Scientist: A lone tryptophan sits among leucines at one end of this site, on a DNA-binding protein from Bacteroidales. The target sequence is: MGGLRQYAIPFKGLKEGKHDYHFVVDNSFFEHFESSEVKRGIVNVKVELIKHIQFLELQFDLYGKITVDCDRCLEPFVIKIMHRDMLYVRFGEKTLEQSDDLLILADSENEVRLDQLIYEYIHLALPIQRIHPELDGISGCDPEMMEKLNAHHADDPENASEDPRWEKLKGLIKK

The starting design, a 72-residue minibinder, is: DKERIKRLIKMFEEYRNTYKIKMRYYRRLLKKYPNDKDGEEYQEALSEAKELKKHFKERIKILEFYLKEALQ

In silico complex, binder last:
Amino acid sequence: MGGLRQYAIPFKGLKEGKHDYHFVVDNSFFEHFESSEVKRGIVNVKVELIKHIQFLELQFDLYGKITVDCDRCLEPFVIKIMHRDMLYVRFGEKTLEQSDDLLILADSENEVRLDQLIYEYIHLALPIQRIHPELDGISGCDPEMMEKLNAHHADDPENASEDPRWEKLKGLIKK
Amino acid sequence: DKERIKRLIKMFEEYRNTYKIKMRYYRRLLKKYPNDKDGEEYQEALSEAKELKKHFKERIKILEFYLKEALQ
């Protein structure tokens, strides 16, 4: 089990032209990113690297399943994600953070590290709202959790306040 | 419970990180492709991420206030 170093492509021994790579992101990947809201998932990452004389072109195709928390019922569920993107890599004296999907890599580097970019692409693939899908007007949310949420308008201390649910310690957890 | 408040703060910070990633991405697309046919869609996505990032910042402030009060 490699840490994040497995998410890299050594390029100096490559001939010009197309090279295909496949990486699998799993739960252990996300453990390396303290700020990640995604904790569990399996994401396939296909990378087509095109080696040109003076630069690299990387085409990414990510697809997989991740676990997210439902914004409505707070229970986890699995969503499918997909993301496609591109990175251009040029070479220079010093590795510089990219702008406009460009990475400048120091001439001394032998590999392009993809871990941070893969992490960002997975989060870009997240929908803005994460709610259990409805099927024929029936919510996919856990009925037991929905019952608890509906009941918390009573005197339930976890979210019983008529003000924002953040005013009391127990009300700070969405139930 | 102070631990629940701390966990919620961390969770909302993680959400803000996601919206920060989205904002950076759509700003870049709008700058690089200002006349893209999908430009209106990119602008809407940027605006949504911006509002949600702000929303969770305010929620964190509220939680931090309650955490401070609970420690007194």

How do they meet?

Colleague: The binder's first helix runs along a surface of mixed acidic and hydrophobic residues, while its second reaches that tryptophan, the target's Trp166. All structures and binding effects here are computed estimates, untested by experiment. Each mutant is compared with the template, meaning the best design so far.

Scientist: What happens with p.Lys10Tyr and p.Arg59Met? The binder's Lys10 hydrogen-bonds to the backbone of target Glu34, and its Arg59 lies against target Trp166.

Colleague: The pair is predicted to impair binding. Tyr10 finds no lasting partner, while Met59 touches target Trp166 and Leu169. The binder's Thr18 and Ile62 also lose contact with target His123 and Trp166, respectively. The missing hydrogen bond may matter, but neither substitution is isolated.

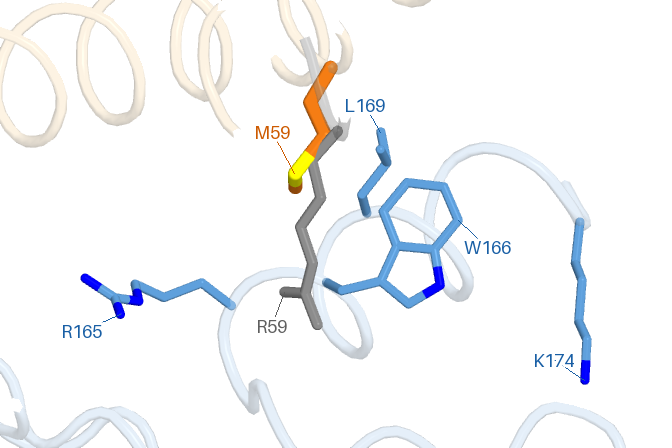
Around p.Arg59Met, the old side chain is gray, the new one orange, and target Arg165, Trp166, Leu169 and Lys174 blue. Here and below, any dashes link polar atoms that lie close in one sampled model; the text counts only contacts that most of the models share.

Scientist: And p.Arg59Phe alone, replacing that arginine beside target Trp166?

Colleague: It is predicted to be tolerated, without displacing the template. Phe59 contacts target Trp166 and Leu169, and binder Arg24 gains a salt bridge to target Asp100. Arginine's long stalk may already provide what packing is useful there.

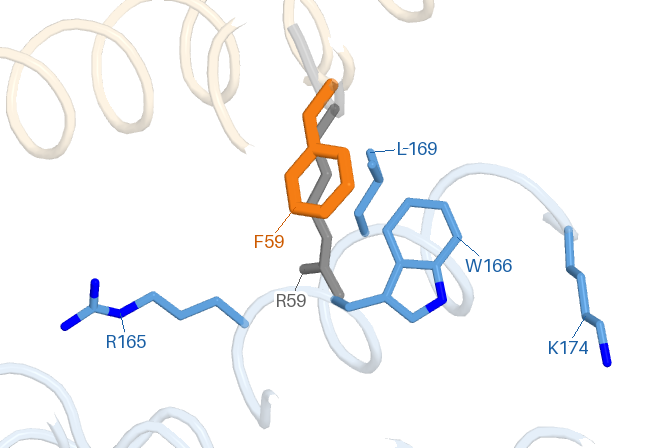
The substitution p.Arg59Phe is shown with target Arg165, Trp166 and Leu169.

Scientist: Binder Lys22 hydrogen-bonds to the backbone of target Leu124 and Leu126, and rests against both and Ile128. What does p.Lys22Leu do?

Colleague: The mutant is predicted to bind far more weakly, and it cannot be placed reliably on the target. Leucine offers hydrocarbon but no amino group for backbone carbonyls, which probably explains the loss.

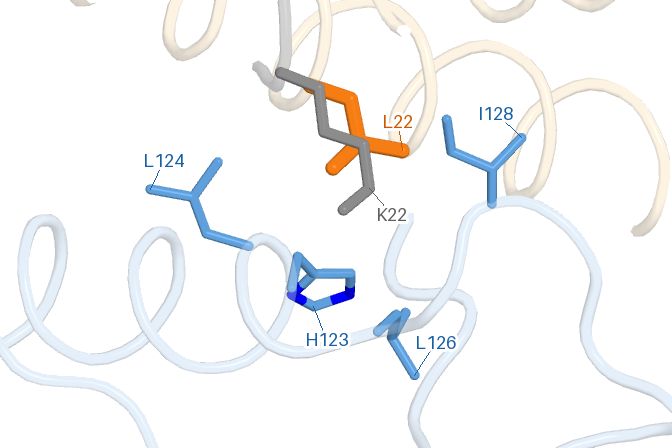
Target His123, Leu124, Leu126 and Ile128 are drawn around p.Lys22Leu.

Scientist: How about p.Lys2Tyr with p.Phe12Met? Neither original residue, both in the first helix, consistently reaches the target.

Colleague: Predicted binding is essentially unchanged, so the template stays. Met12 meets target Leu169, but that hydrophobic contact brings no evident net benefit.

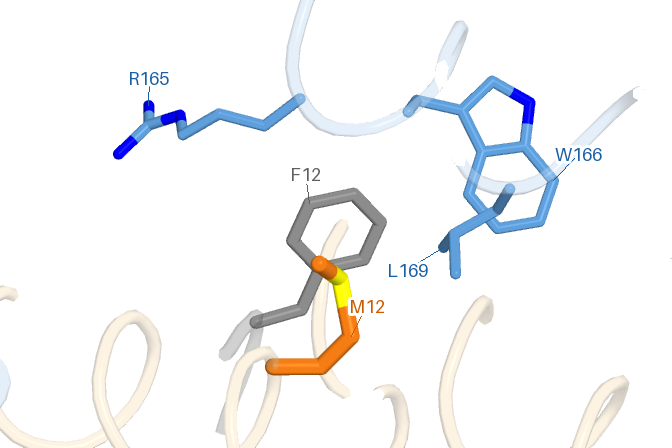
The substitution p.Phe12Met appears with target Arg165, Trp166 and Leu169.

Scientist: What of p.Arg7Thr with p.Tyr19Glu? Binder Arg7 has no regular partner, and Tyr19 only grazes target Ile128 and Arg130.

Colleague: Together they are predicted to be severely damaging, leaving no trustworthy bound arrangement. Both make the binder more negative, which could be costly against an acidic site. Losing the tyrosine ring might also contribute.

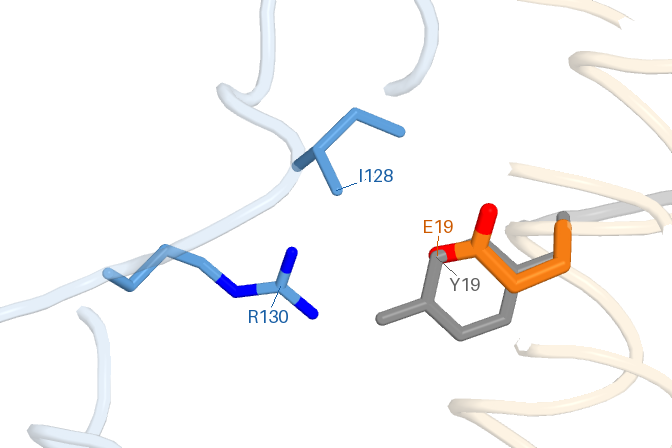
Laid onto the template's pose, p.Tyr19Glu is shown with target Ile128 and Arg130.

Scientist: Late in the first helix, Arg28 leans on the target's loop residues Asp100 and Asp101. How does p.Arg28Phe fare?

Colleague: It is predicted to improve binding, and this mutant becomes the template. Phe28 covers target Ser99, Asp100 and Asp101. Binder Arg24 gains a salt bridge to target Asp100, and binder Tyr19 a hydrogen bond to the backbone of target Ile128. A flat ring may fit this loop better than a flexible, charged chain.

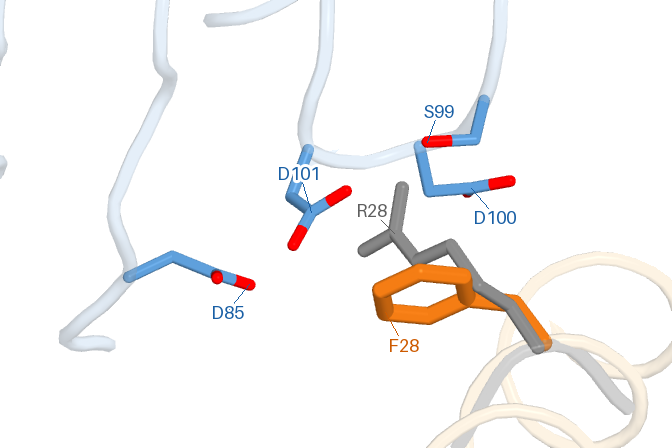
The substitution p.Arg28Phe is drawn with target Asp85, Ser99, Asp100 and Asp101.

Scientist: In this template, Leu8 touches target Lys168 and Leu169. What follows from p.Leu8Tyr?

Colleague: The mutant is superior by the score and is carried forward. Tyr8 itself holds no persistent contact in this comparison. Binder Phe12 gains contact with target Leu169 and binder Glu48 with target Ile128, while binder Tyr19 loses a hydrogen bond to target Arg130. The benefit may be indirect; the contacts do not settle it.

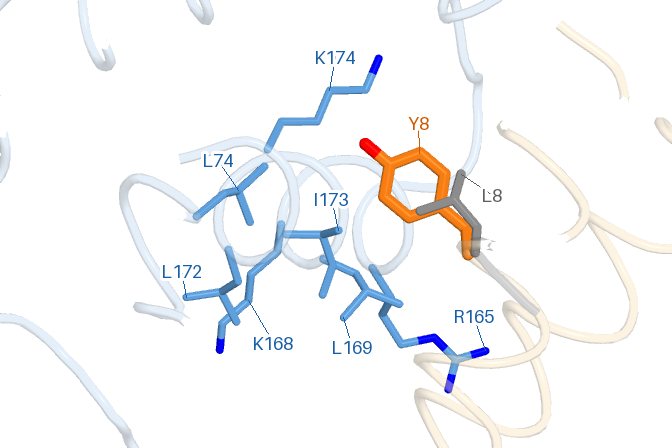
The view of p.Leu8Tyr includes target Arg165, Lys168, Leu169 and Leu172.

Scientist: Consider p.Tyr15Asn with p.Lys22Met. Binder Tyr15 rests on target Glu37, and Lys22 still bonds to the target backbone at Leu124 and Leu126.

Colleague: That combination is predicted to impair binding greatly, and no dependable complex emerges. Methionine approximates lysine's shape but cannot donate its hydrogen bonds. This fits the leucine result, although removing Tyr15 could share the blame.

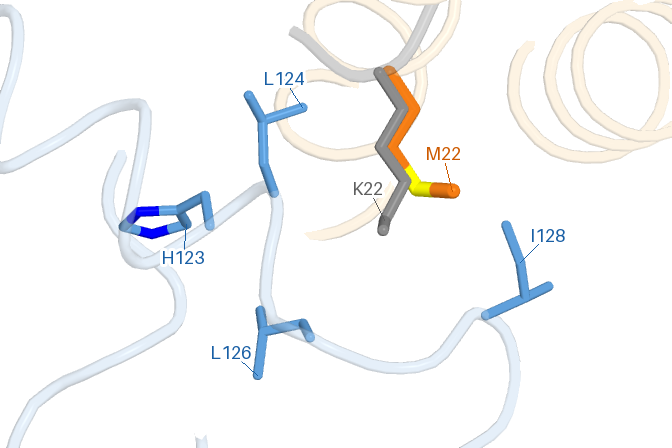
Superimposed on the template's pose, p.Lys22Met appears with target His123, Leu124, Leu126 and Ile128.

Scientist: Near the binder's amino terminus, Arg4 has no sustained contact in this template. What about p.Arg4Glu?

Colleague: It is far inferior by the score, and the binder's placement becomes uncertain. No lost contact explains that. Charge reversal might weaken long-range attraction to the acidic target.

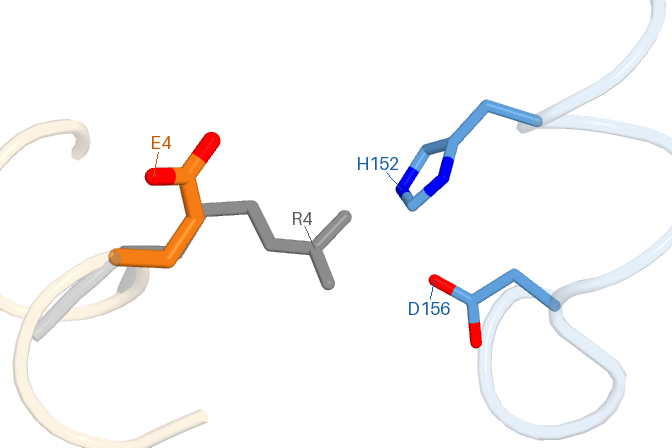
Overlaid on the template's pose, p.Arg4Glu is shown with target His152 and Asp156.

Scientist: And p.Phe28Arg, restoring arginine where the ring lies against target Asp100 and Asp101?

Colleague: This mutant is predicted to bind more weakly, so Phe28 stays. That is despite salt bridges from Arg28 to target Asp85, Asp100 and Asp101. Ion pairs must repay the cost of shedding water and immobilizing a side chain, and these may yield less than the ring's packing.

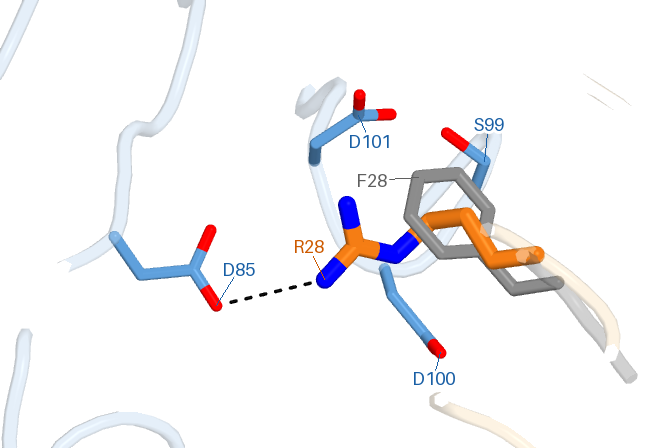
Target Asp85, Ser99, Asp100 and Asp101 accompany p.Phe28Arg.

Scientist: What does p.Lys22Asn do, putting an amide where lysine bonds to the backbone of target Leu124 and Leu126?

Colleague: It is predicted to be highly damaging. Asn22 merely brushes target His123 and Leu124. Polarity alone seems insufficient: taken with leucine and methionine, this suggests the position needs both lysine's reach and its charged hydrogen-bond donor.

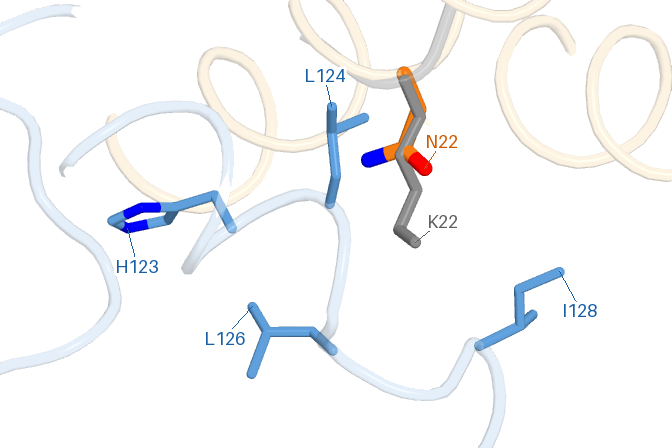
The substitution p.Lys22Asn is seen with target His123, Leu124, Leu126 and Ile128.

Scientist: How about p.Phe28Tyr with p.Lys32Leu? Binder Phe28 contacts target Asp100 and Asp101, and binder Lys32 forms a salt bridge with the latter.

Colleague: The pair is inferior by the score. Tyr28 stays against the loop and adds hydrogen bonds to target Ser99 and Asp101, but Leu32 scarcely reaches that aspartate. The lost salt bridge may outweigh the new bonds, or the hydroxyl may carry its own cost.

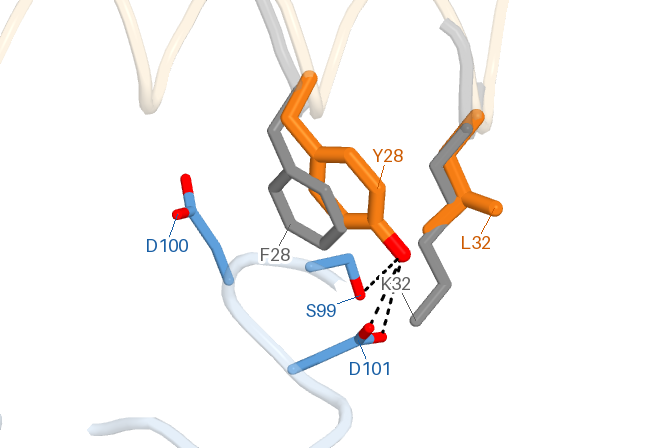
Both p.Phe28Tyr and p.Lys32Leu are shown with target Ser99, Asp100 and Asp101.

Scientist: On the second helix, Ile62 makes no consistent target contact in this template. What comes of p.Ile62Leu?

Colleague: It is predicted to be neutral and is not kept. Leu62 reaches target Trp166, and binder Thr18 settles against target Glu37, while binder Lys22 loses its packing against target Leu124. These shifts may cancel.

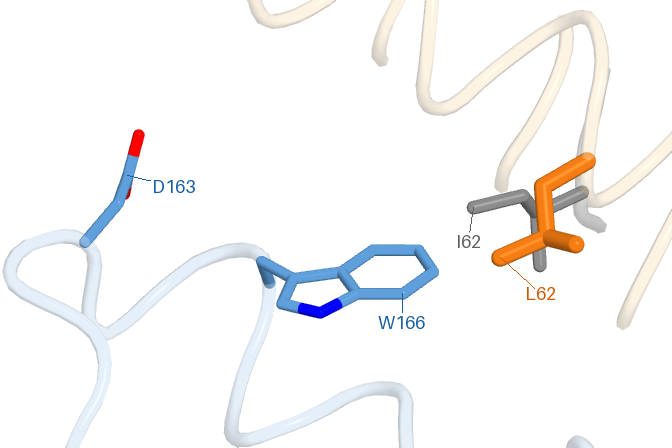
Target Asp163 and Trp166 are drawn with p.Ile62Leu.

Scientist: Take p.Glu14Arg with p.Arg59Met. Binder Glu14 lies along target Ser35, Ser36 and Glu37 and forms a salt bridge with Lys39; binder Arg59 touches target Trp166.

Colleague: By the score, the mutant is about level with the template, which stands. Arg14 keeps the loop contacts and hydrogen-bonds to the backbone of target Glu34, but brings positive charge near target Lys39. Met59 retains the tryptophan contact, while binder Thr18 loses target His123. The new bond may offset the repulsion.

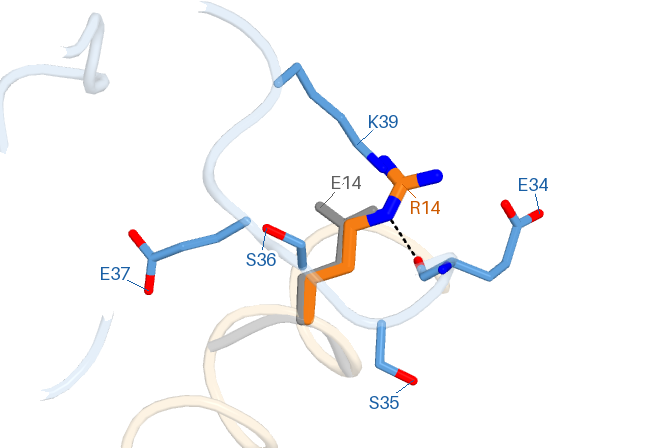
The substitution p.Glu14Arg appears with target Glu34, Ser35, Ser36, Glu37 and Lys39.

Scientist: What about p.Glu14Gln with p.Ala49Ser? That glutamate pairs with target Lys39, while Ala49, on the second helix, has no stable target partner.

Colleague: This mutant is predicted to bind more tightly and becomes the template. Gln14 preserves the loop packing and hydrogen-bonds to both target Lys39 and the Glu34 backbone. Ser49 just skims target Ile128. An amide can donate and accept hydrogen bonds without repelling either charge, which plausibly suits this loop, though the serine's contribution cannot be separated.

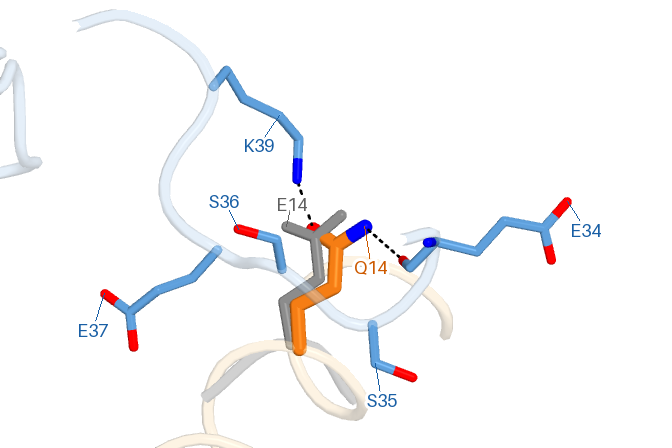
Target Glu34, Ser35, Ser36, Glu37 and Lys39 are shown around p.Glu14Gln.

Scientist: And p.Arg4Met with p.Tyr25Lys? Binder Arg4 now touches target Leu172, near the like-charged Lys175. Binder Tyr25 hydrogen-bonds to target Asp85 and lies against Leu124.

Colleague: The pair is predicted to be tolerated but is not adopted. Both leucine contacts survive, and Lys25 forms salt bridges with target Asp85 and Asp100. However, binder Tyr8, Phe12 and Phe56 lose contact with target Leu172, Leu169 and Arg165, respectively. Gains at one end may balance losses at the other.

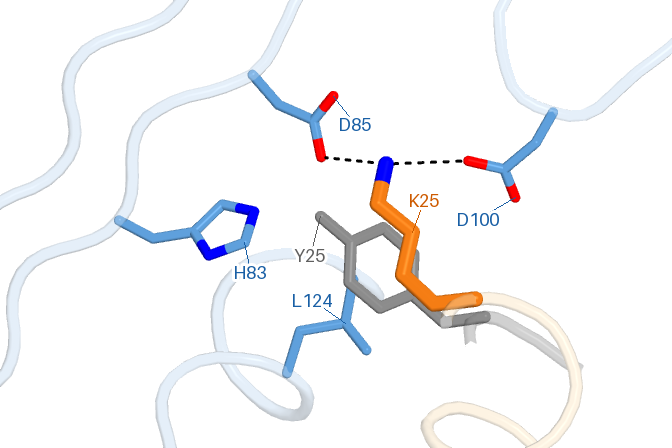
The substitution p.Tyr25Lys is drawn with target His83, Asp85, Asp100 and Leu124.

Scientist: Met11, in the binder's first helix, has no lasting hold on the target. What does p.Met11His change?

Colleague: Predicted binding hardly moves, and the template remains. His11 also lacks a regular partner. Binder Tyr19 gains packing against target Ile128 and binder His55 a hydrogen bond to target Asp163, while binder Thr18 loses target His123. The position seems peripheral.

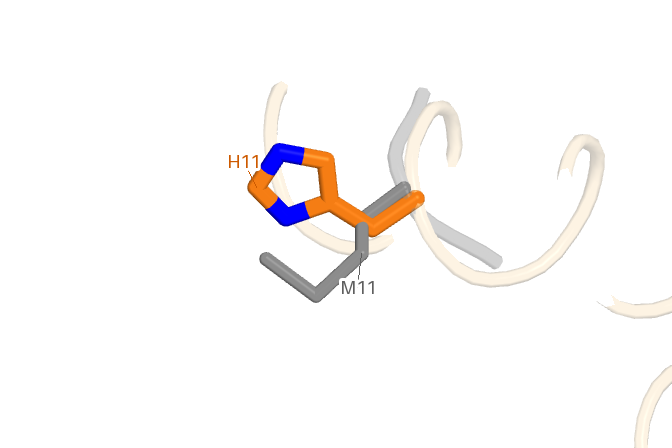
The substitution p.Met11His is shown with no target residue close enough to draw.

Scientist: On the second helix, Phe56 rests against target Arg165. How does p.Phe56Met fare?

Colleague: It is comparable by the score and is not retained. Met56 gives up that contact, binder Phe12 loses target Arg165 and Leu169, and binder Tyr8 loses target Leu172. In exchange, binder Met11 and Tyr15 engage target Arg165, and binder Arg59 pairs with target Asp163. This region apparently accommodates alternative arrangements.

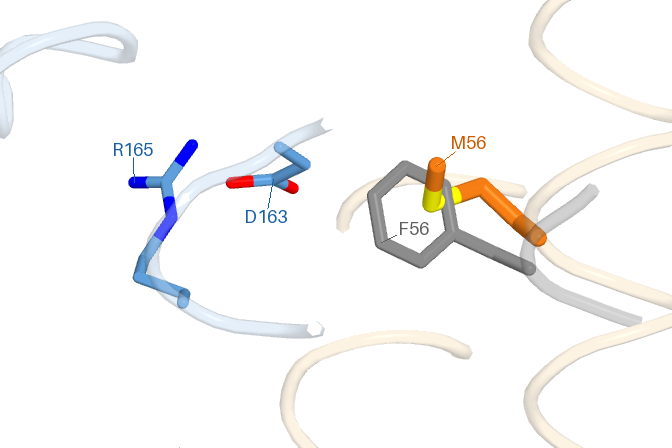
Target Asp163 and Arg165 are shown with p.Phe56Met.

Scientist: Which design is best overall?

Colleague: The one carrying p.Leu8Tyr, p.Glu14Gln, p.Arg28Phe and p.Ala49Ser. It is far superior to the start by the score, and its interface is confidently modeled, with Tyr8 now lying against target Leu169 and Leu172. Its sequence is: DKERIKRYIKMFEQYRNTYKIKMRYYRFLLKKYPNDKDGEEYQEALSESKELKKHFKERIKILEFYLKEALQ

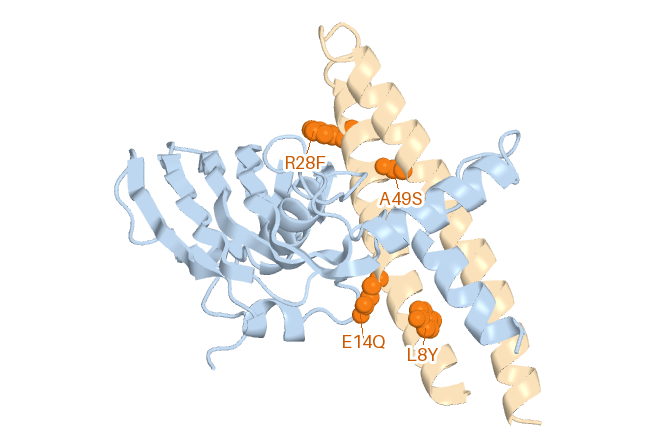
The whole final complex shows the target in pale blue, the binder in pale orange, and side chains differing from the start as orange spheres.

Scientist: So what does this target want from a binder?

Colleague: The predictions favor a helix anchored by Lys22, whose long, charged side chain reaches the backbone of target Leu124 and Leu126. Nearby, binder Asn17 and Thr18 hydrogen-bond to target Tyr119 and Glu37, and binder Ile21 nestles against target His123 and Leu124, although no mutant tests those positions.

At the target's Asp100 and Asp101 loop, they favor phenylalanine at binder position 28, flanked by salt bridges from Arg24 and Lys32. They also favor tyrosine at binder position 8 and, together with Ser49, a neutral amide at 14. Around target Trp166, extra hydrophobic contact from binder positions 59 or 62 brings no predicted gain.

They argue against replacing Lys22 with a hydrophobic or short side chain, against returning to arginine at 28, and against making the first helix markedly more negative, as in the mutants with glutamate at binder position 4 or 19.